User: A lone tryptophan sits on a loop at an arginine-rich site of my target, a PIN domain-containing protein from Burkholderiaceae.

The target sequence is: MRLAFDRFTVVLDACVLFPMFTRDVLLTFADHGFYNPRWSDRIHAEWMANLISRLDERGTTGDAAARIDSVRRAIDRAFPDALVQNVPPDSQAVLPVDPKDRHVAMTAIATRADAIVIFNLKDFAADHLGRELAIEVIHPDSFVRDLIDLNEKRAVGAFRELRARKRNPPWESDELIERARRAGLLQVAAWLEVEDVRRLL

The starting 75-residue minibinder is: DRRRRRRRRRRLLELFSNAWDLLDFILDNLDDNGGDFASYLSDDSDSDDDDDDDDKFQAAIARFYSYLDELEALA

Computed backbone of the complex, before any changes:
């Protein structure tokens, strides 16, 4: 028996929320009912700190933090059930995880998540989390590709909506495919390139 | 009520997507050491004018912040 889309719960790490195309894909798929995203205040703080630091390197503002915080608030308003509060301190169960990332694993435990989506699987002791806690650690390319396999028609609809949002400049399907490739979503890009799929985009 | 919440989410995602594209462009130009902030700005003049490049970069940042203002007002 397959899990229902609306019950599959996934923690999104800061590293998948920072890259803008990967974030767009993941949040668009969540909006189309493929899974339920989860994150924490610390996950927000990590992608925000990276972004604020990058903007500050050019001397552009004293208010970058306030501006980026408005994005965080809008994301939480768009996905009001995603914020996991009161994440407990590290337990023995997460010790094999790299210390800087243990809070993400604790977030997954606290919310009883089915998976964690991250780019760098080495940091998360994937075999340990899967075997001991039944938490899958998965790369965003593989994750989205698995969601596509669950319902290709809905996946086409999600990518069409994502592409249709682009206004300056408007995107063609080839731009969507190239952005997926640049983002390291190579299996996703390969699926989008299939003629029967590309034609529907 | 659920329809209203979905409509609001779609509007928020639209604003995110356009703001993120602009930010992605900005960050790509920061990260690429061979990066083509100059080629984006056209390089057929005789020199890279650092003041002119900074002005265009600041304009991109200002437009990004304008999207964020719209996002806050919608929310």
């Amino acid at each position: 028996m397959r899990l229902a889309f609306d019950r599959f719960t996934v923690v999104l790490d800061a590293c998948v929320l920072f890259p803008m195309f990967t974030r767009d894909v993941l949040l668009t798929f969540a909006d189309h009912g493929f899974y339920n995203p989860r994150w924490s205040d610390r996950i927000h703080a990590e992608w925000m700190a990276n972004l604020i630091s990058r903007l500050d390197e050019r001397g552009t503002t004293g208010d970058a933090a306030a501006r980026i915080d408005s994005v965080r608030r809008a994301i939480d308003r768009a996905f009001p059930d995603a914020l996991v509060q009161n994440v407990p301190p590290d337990s023995q169960a997460v010790l094999p995880v790299d210390p800087k990332d243990r809070h993400v694993a604790m977030t997954a435990i606290a919310t009883r998540a089915d998976a964690i989506v991250i780019f760098n699987l080495k940091d998360f002791a994937a075999d340990h989390l899967g075997r001991e806690l039944a938490i899958e650690v998965i790369h965003p390319d593989s994750f989205v590709r698995d969601l596509i396999d669950l319902n290709e028609k809905r996946a086409v609809g999600a990518f069409r909506e994502l592409r249709a949002r682009k206004r300056n400049p408007p995107w063609e399907s080839d731009e969507l495919i190239e952005r997926a490739r640049r983002a390291g979503l190579l299996q996703v890009a390969a699926w989008l390139e299939v003629e029967d799929v590309r034609r529907l985009l | 009520d659920r329809r209203r919440r979905r409509r609001r989410r779609r509007r928020l995602l639209e604003l995110f997507s356009n703001a993120w594209d602009l930010l992605d462009f900005i960050l790509d130009n920061l990260d690429d050491n061979g990066g083509d902030f100059a080629s984006y700005l056209s390089d057929d003049s005789d020199s890279d004018d650092d003041d002119d490049d900074d002005d265009k970069f600041q304009a991109a940042i200002a437009r990004f912040y304008s999207y964020l203002d719209e996002l806050e007002a919608l929310a």

What are your answers based on?

Reply: Every structure and binding outcome here is a computer prediction, with nothing measured.

User: What happens to binding if we go with L12N and Y65R in the binder?

Reply: It is predicted to weaken. L12 on the first helix rests against target A78, and Y65 on the second against target R67. The mutant has no reliable placement, but asparagine may give up a greasy contact while arginine meets a like charge. The starting sequence remains the working design.

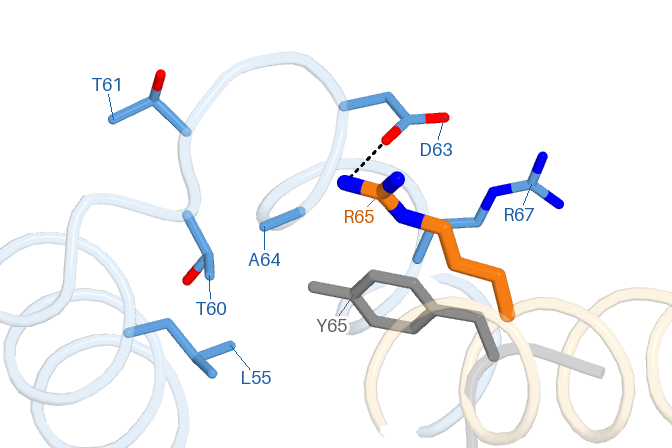
Y65R near target T60, T61 and R67, with the old side chain gray, the new one orange and target residues blue. These views use one predicted model apiece and draw its polar contacts as dashes; the description keeps to bonds found in a majority of the models.

User: Would L13F, F16Y, D21E and E72I be worth keeping?

Reply: No, predicted binding declines. Binder L13 lies against target F79 and F16 against target A74 and I75, while D21 and E72 pair with target K166 and R73. The new arrangement is uncertain, so crowding and a lost salt bridge are only possible causes.

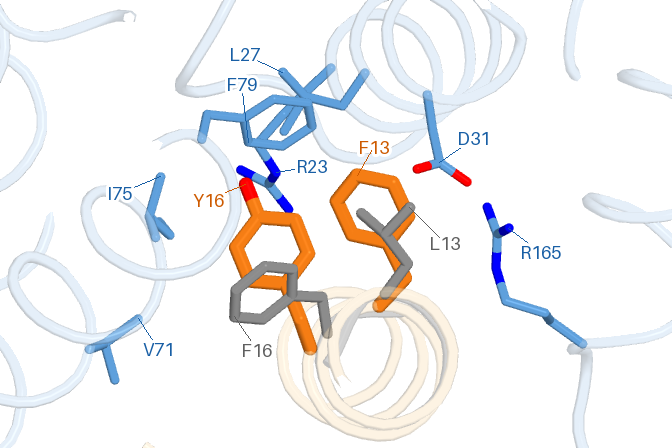
F16Y and L13F beside target V71, I75 and F79.

User: Do L12W, F16I, S17K and L23M weaken or strengthen binding?

Reply: They weaken it in the prediction. The binder's small S17 hydrogen-bonds to target D24 and K166, and a long, positive lysine may fit poorly there. The other mutations reshape hydrophobic contacts, and without a dependable structure the effects cannot be separated.

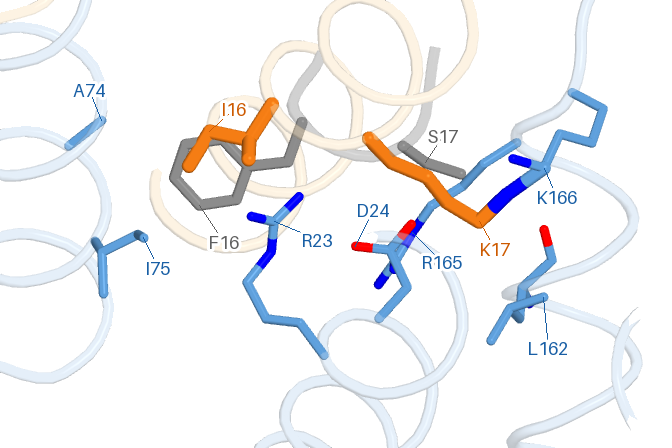
S17K and F16I near target D24, I75 and K166.

User: What happens with R9F and N18H?

Reply: Modelled binding gets weaker. Binder R9 forms a salt bridge with target D31, and N18 hydrogen-bonds to the target backbone at R165 and R167. Phenylalanine cannot supply that charge, though how this design would sit is unclear.

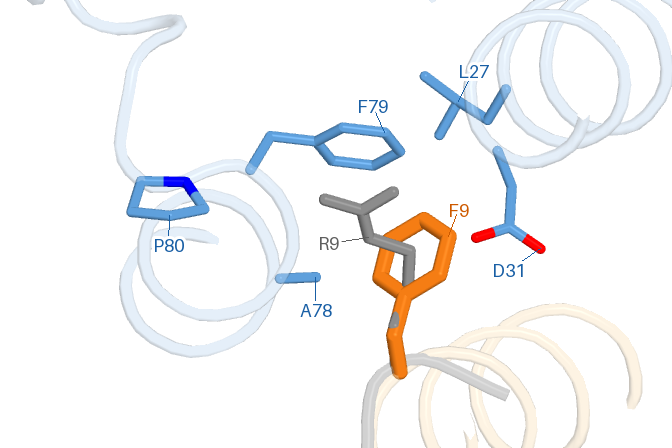
R9F beside target D31, A78 and F79.

User: If R8L and F37K were adopted, would they be worth keeping?

Reply: Yes, predicted binding improves. On the first helix, R8 sits close to the like-charged target R77, whereas leucine packs against it, plausibly relieving repulsion. Binder N29 also gains a backbone hydrogen bond with target R58. Loop position 37 makes no lasting target contact either way, but may still contribute. Both mutations enter the working design.

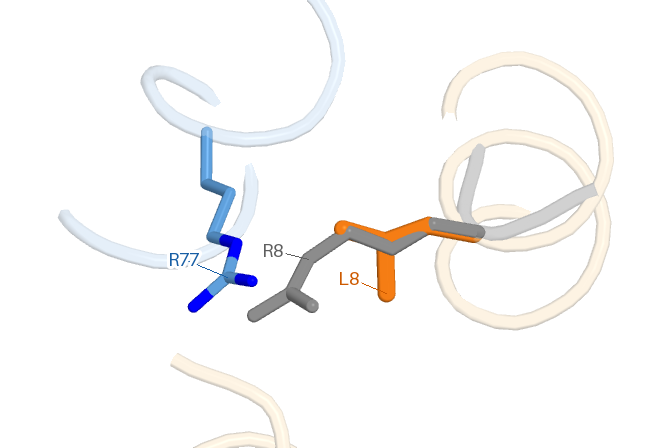
R8L next to target R77.

User: Do L13K and F16Y weaken or strengthen binding?

Reply: They weaken it greatly in the prediction, leaving no trustworthy bound arrangement. A charge near target F79 and a hydroxyl near target I75 may be costly to bury where leucine and phenylalanine sit.

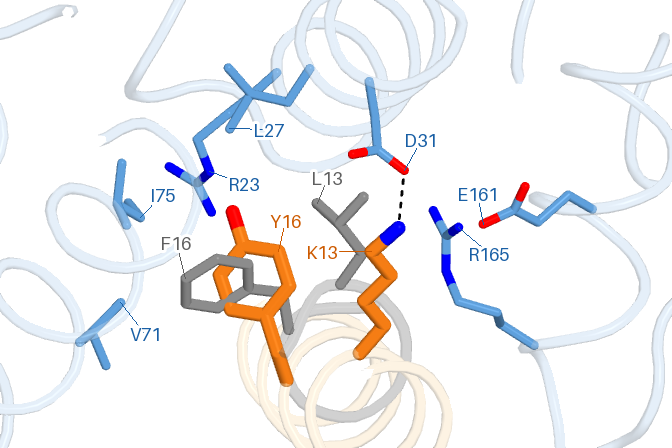
F16Y and L13K near target L27, D31 and I75.

User: What if we go with S17L and D24N?

Reply: Binding is expected to weaken. Leucine cannot make the serine's side-chain hydrogen bonds to target D24 and K166, and neutralizing the binder's own D24 removes its salt bridge to target R179. Either could matter, but the new contacts are unresolved.

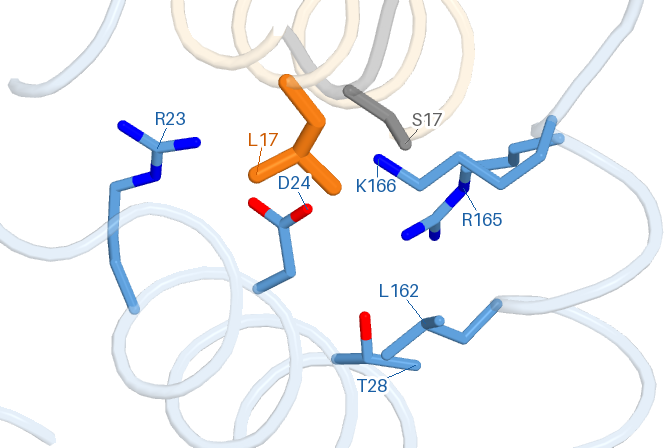
S17L among target D24, R165 and K166.

User: Are R9Q and E14K worth adopting?

Reply: No, predicted binding falls sharply. Binder R9 pairs with target D31, and E14 with target R167. The mutant finds no clear position, perhaps because one charge is erased and the other reversed.

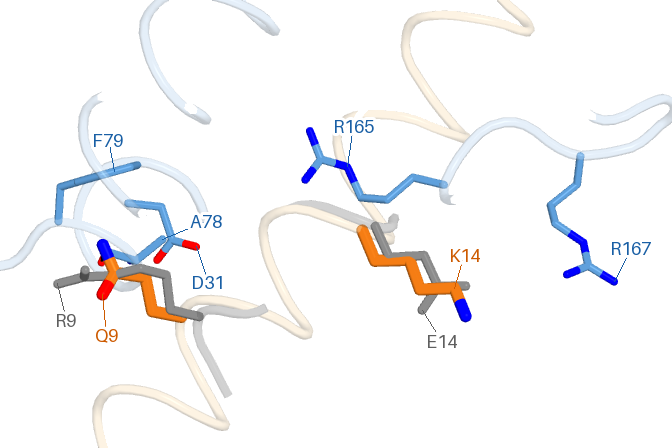
R9Q and E14K near target D31, R165 and R167.

User: Do R9S and L71E weaken or strengthen binding?

Reply: They are predicted to weaken it. Serine lacks the arginine's charge and reach toward target D31, A78 and F79, while glutamate puts a charge where L71 grazes target A74. Both explanations are tentative, since the mutant cannot be placed reliably.

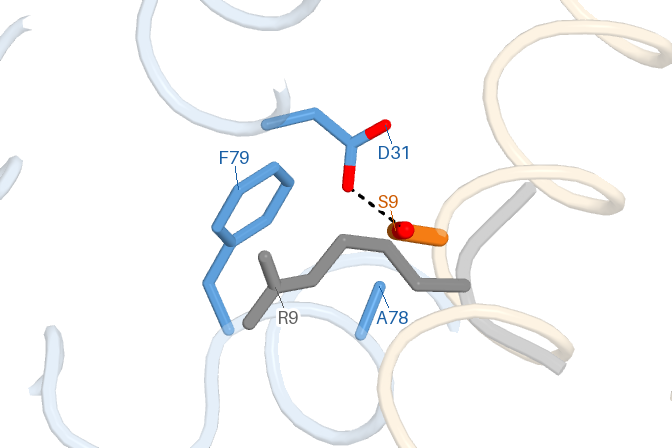
R9S facing target D31, A78 and F79.

User: What happens to binding with L71I and A75L?

Reply: It improves greatly in the prediction. At the binder's tip, A75 offers only a backbone hydrogen bond to target R77. Leucine keeps that and adds packing against target S70, R73 and A74. I71 makes only light contact, while binder E72 gains interactions with target R67 and S70. The pair seems to seat the end of the second helix better, and both join the working design.

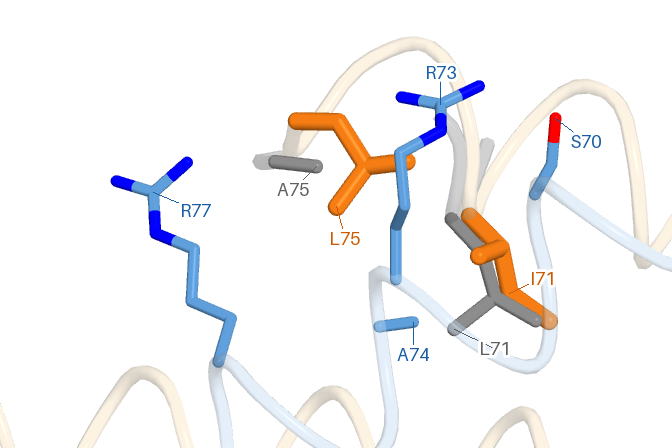
A75L and L71I along target S70, R73, A74 and R77.

User: Would R10K and D24E be worth keeping?

Reply: Not especially; computed binding barely changes. Lysine retains the salt bridge to target E161 and adds one to target D31, while glutamate turns a glancing contact with target R179 into a salt bridge. These charge-preserving swaps bring no clear gain, so the working design stays.

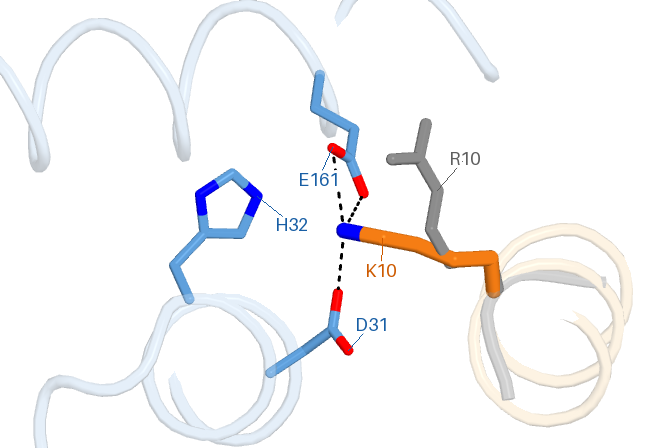
R10K near target D31, H32 and E161.

User: Do F16L, N18Q, W20G and D21Y weaken or strengthen binding?

Reply: They strengthen predicted binding. Glycine gives up most of the tryptophan's packing on target R23 and D24. Y21 trades salt bridges to target K166 and R179 for packing against target M20 and F21 and a hydrogen bond to target D24, still touching target W171. L16 adds target V71 to its contacts, and Q18 keeps the bond to the backbone of target R165. The tyrosine may use room the tryptophan vacates, but no mutation is tested alone. All four enter the working design.

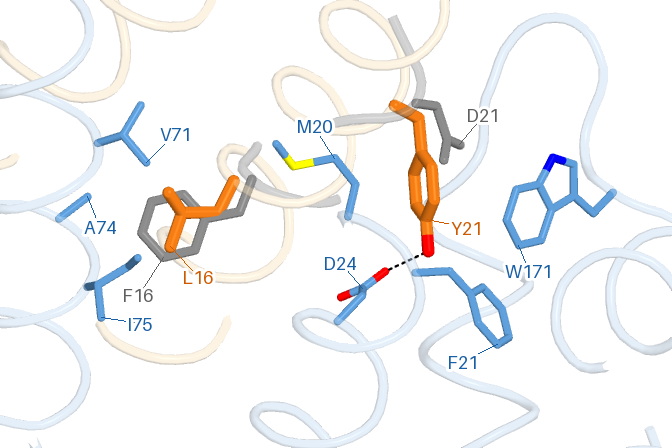
D21Y and F16L with target M20, F21, D24, V71 and W171.

User: What happens if we go with R9L, L16Y, S17T and L30F?

Reply: Predicted binding gets much weaker, with no convincing fit. The salt bridge from R9 to target D31 is no longer possible, and larger side chains at binder 16, 17 and 30 may crowd target I75, D24 and R58, respectively.

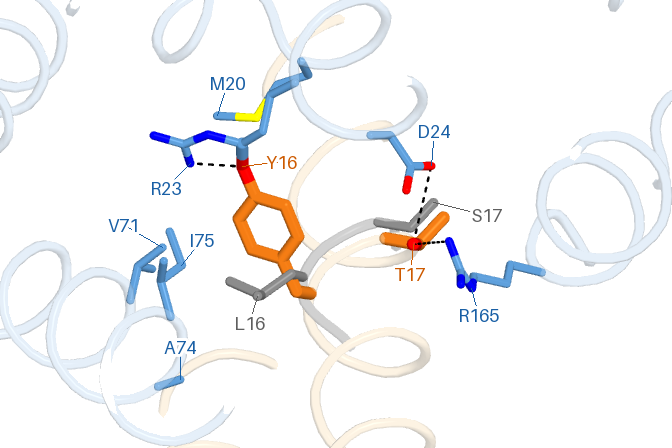
L16Y and S17T near target D24, V71, I75 and R165.

User: Would R10I, Y40L, L68Y and L75P be worth adopting?

Reply: No, modelled binding declines steeply. I10 loses the salt bridges to target D31 and E161, and P75 loses leucine's packing on target R73 and R77. Those losses probably outweigh the contact Y68 adds with target V71. Binder loop position 40 has no stable target contact before or after.

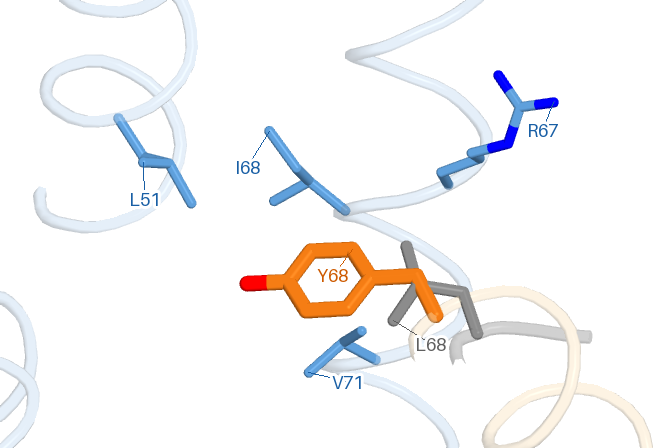
L68Y beside target R67, I68 and V71.

User: Do the binder mutations L27R, D31E, I61M and I71V weaken or strengthen binding?

Reply: They weaken it greatly in the prediction. Binder L27 packs against target R54 and L55, whereas arginine only skims that positive region, possibly repelled. V71 loosens the contact with target A74, and E31, like the aspartate, just brushes target R58. M61 gains contact with target L55, apparently too little to compensate.

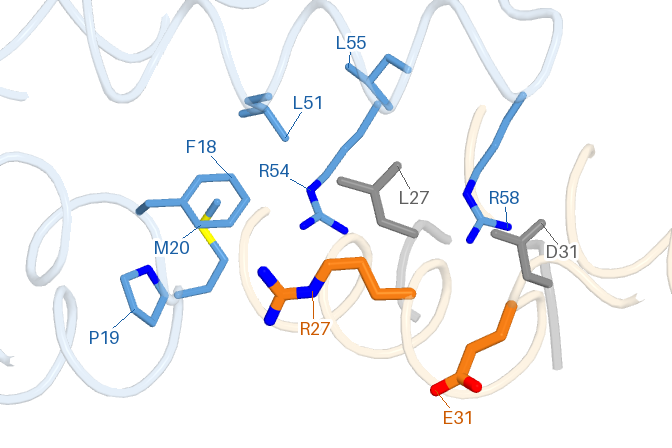
L27R and D31E near target R54, L55 and R58.

User: What happens with L13I and L30A?

Reply: Nothing really; predicted binding is roughly unchanged. Isoleucine keeps contact with target D31 and F79 but loses target L27, and alanine no longer reaches target R58. Those lost contacts seem dispensable here, and the working design stays.

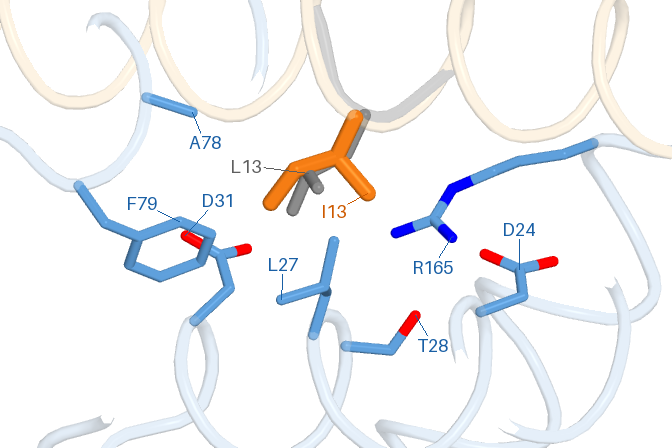
L13I among target L27, D31 and F79.

User: Would R6L, L12R, L13M and G20L be worth keeping?

Reply: No, expected binding drops heavily. L6 loses the hydrogen bond to the backbone of target D31, and R12 replaces packing on target R77 and A78 with a like charge beside R77. Binder L8 and R9 lose packing too, suggesting this stretch is disturbed, although M13 still meets target F79 and L20 packs against target M20, R23 and V71.

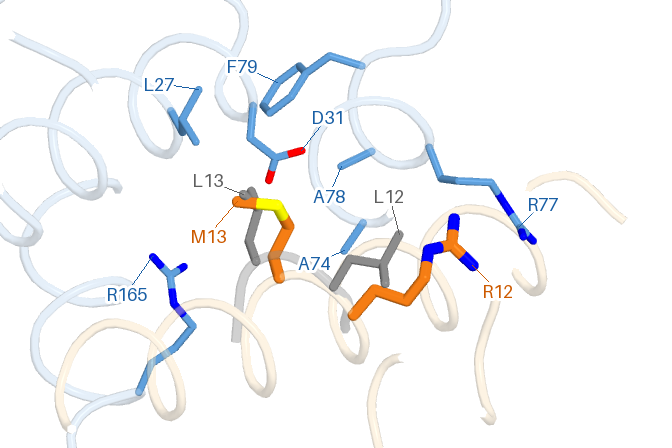
L13M and L12R near target R77, A78 and F79.

User: Which design comes out best overall?

Reply: The one carrying R8L, F16L, N18Q, W20G, D21Y, F37K, L71I and A75L. It is predicted to bind far better than the start, with a confidently modelled interface.

Its sequence is: DRRRRRRLRRRLLELLSQAGYLLDFILDNLDDNGGDKASYLSDDSDSDDDDDDDDKFQAAIARFYSYLDEIEALL

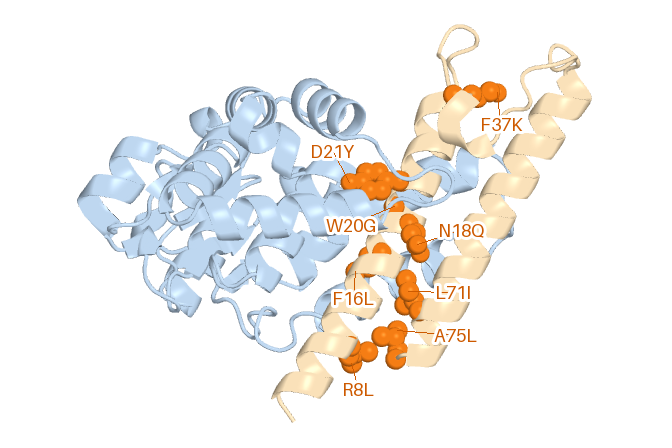
The final complex, with the target pale blue, the binder pale orange and side chains that differ from the start as orange spheres.

User: What does this target want from a binder?

Reply: The predictions favor a first helix with positive side chains at 9 and 10 for target D31 and E161, and glutamate at 14 for target R167. They favor aliphatic residues at binder 8, 12, 13, 16 and 27, a small hydrogen-bonding serine at 17, and tyrosine at 21 alongside glycine at 20. At the binder's far end, they favor isoleucine at 71 and leucine at 75, with acids at 69 and 72 facing target R67 and R73.

Target arginines thus serve as packing surfaces as well as charge partners. The predictions disfavor designs that put positive charges beside them, replace binder R9, enlarge S17 or place tyrosine at 16. Since the mutations all come in groups, each single-position preference remains an inference.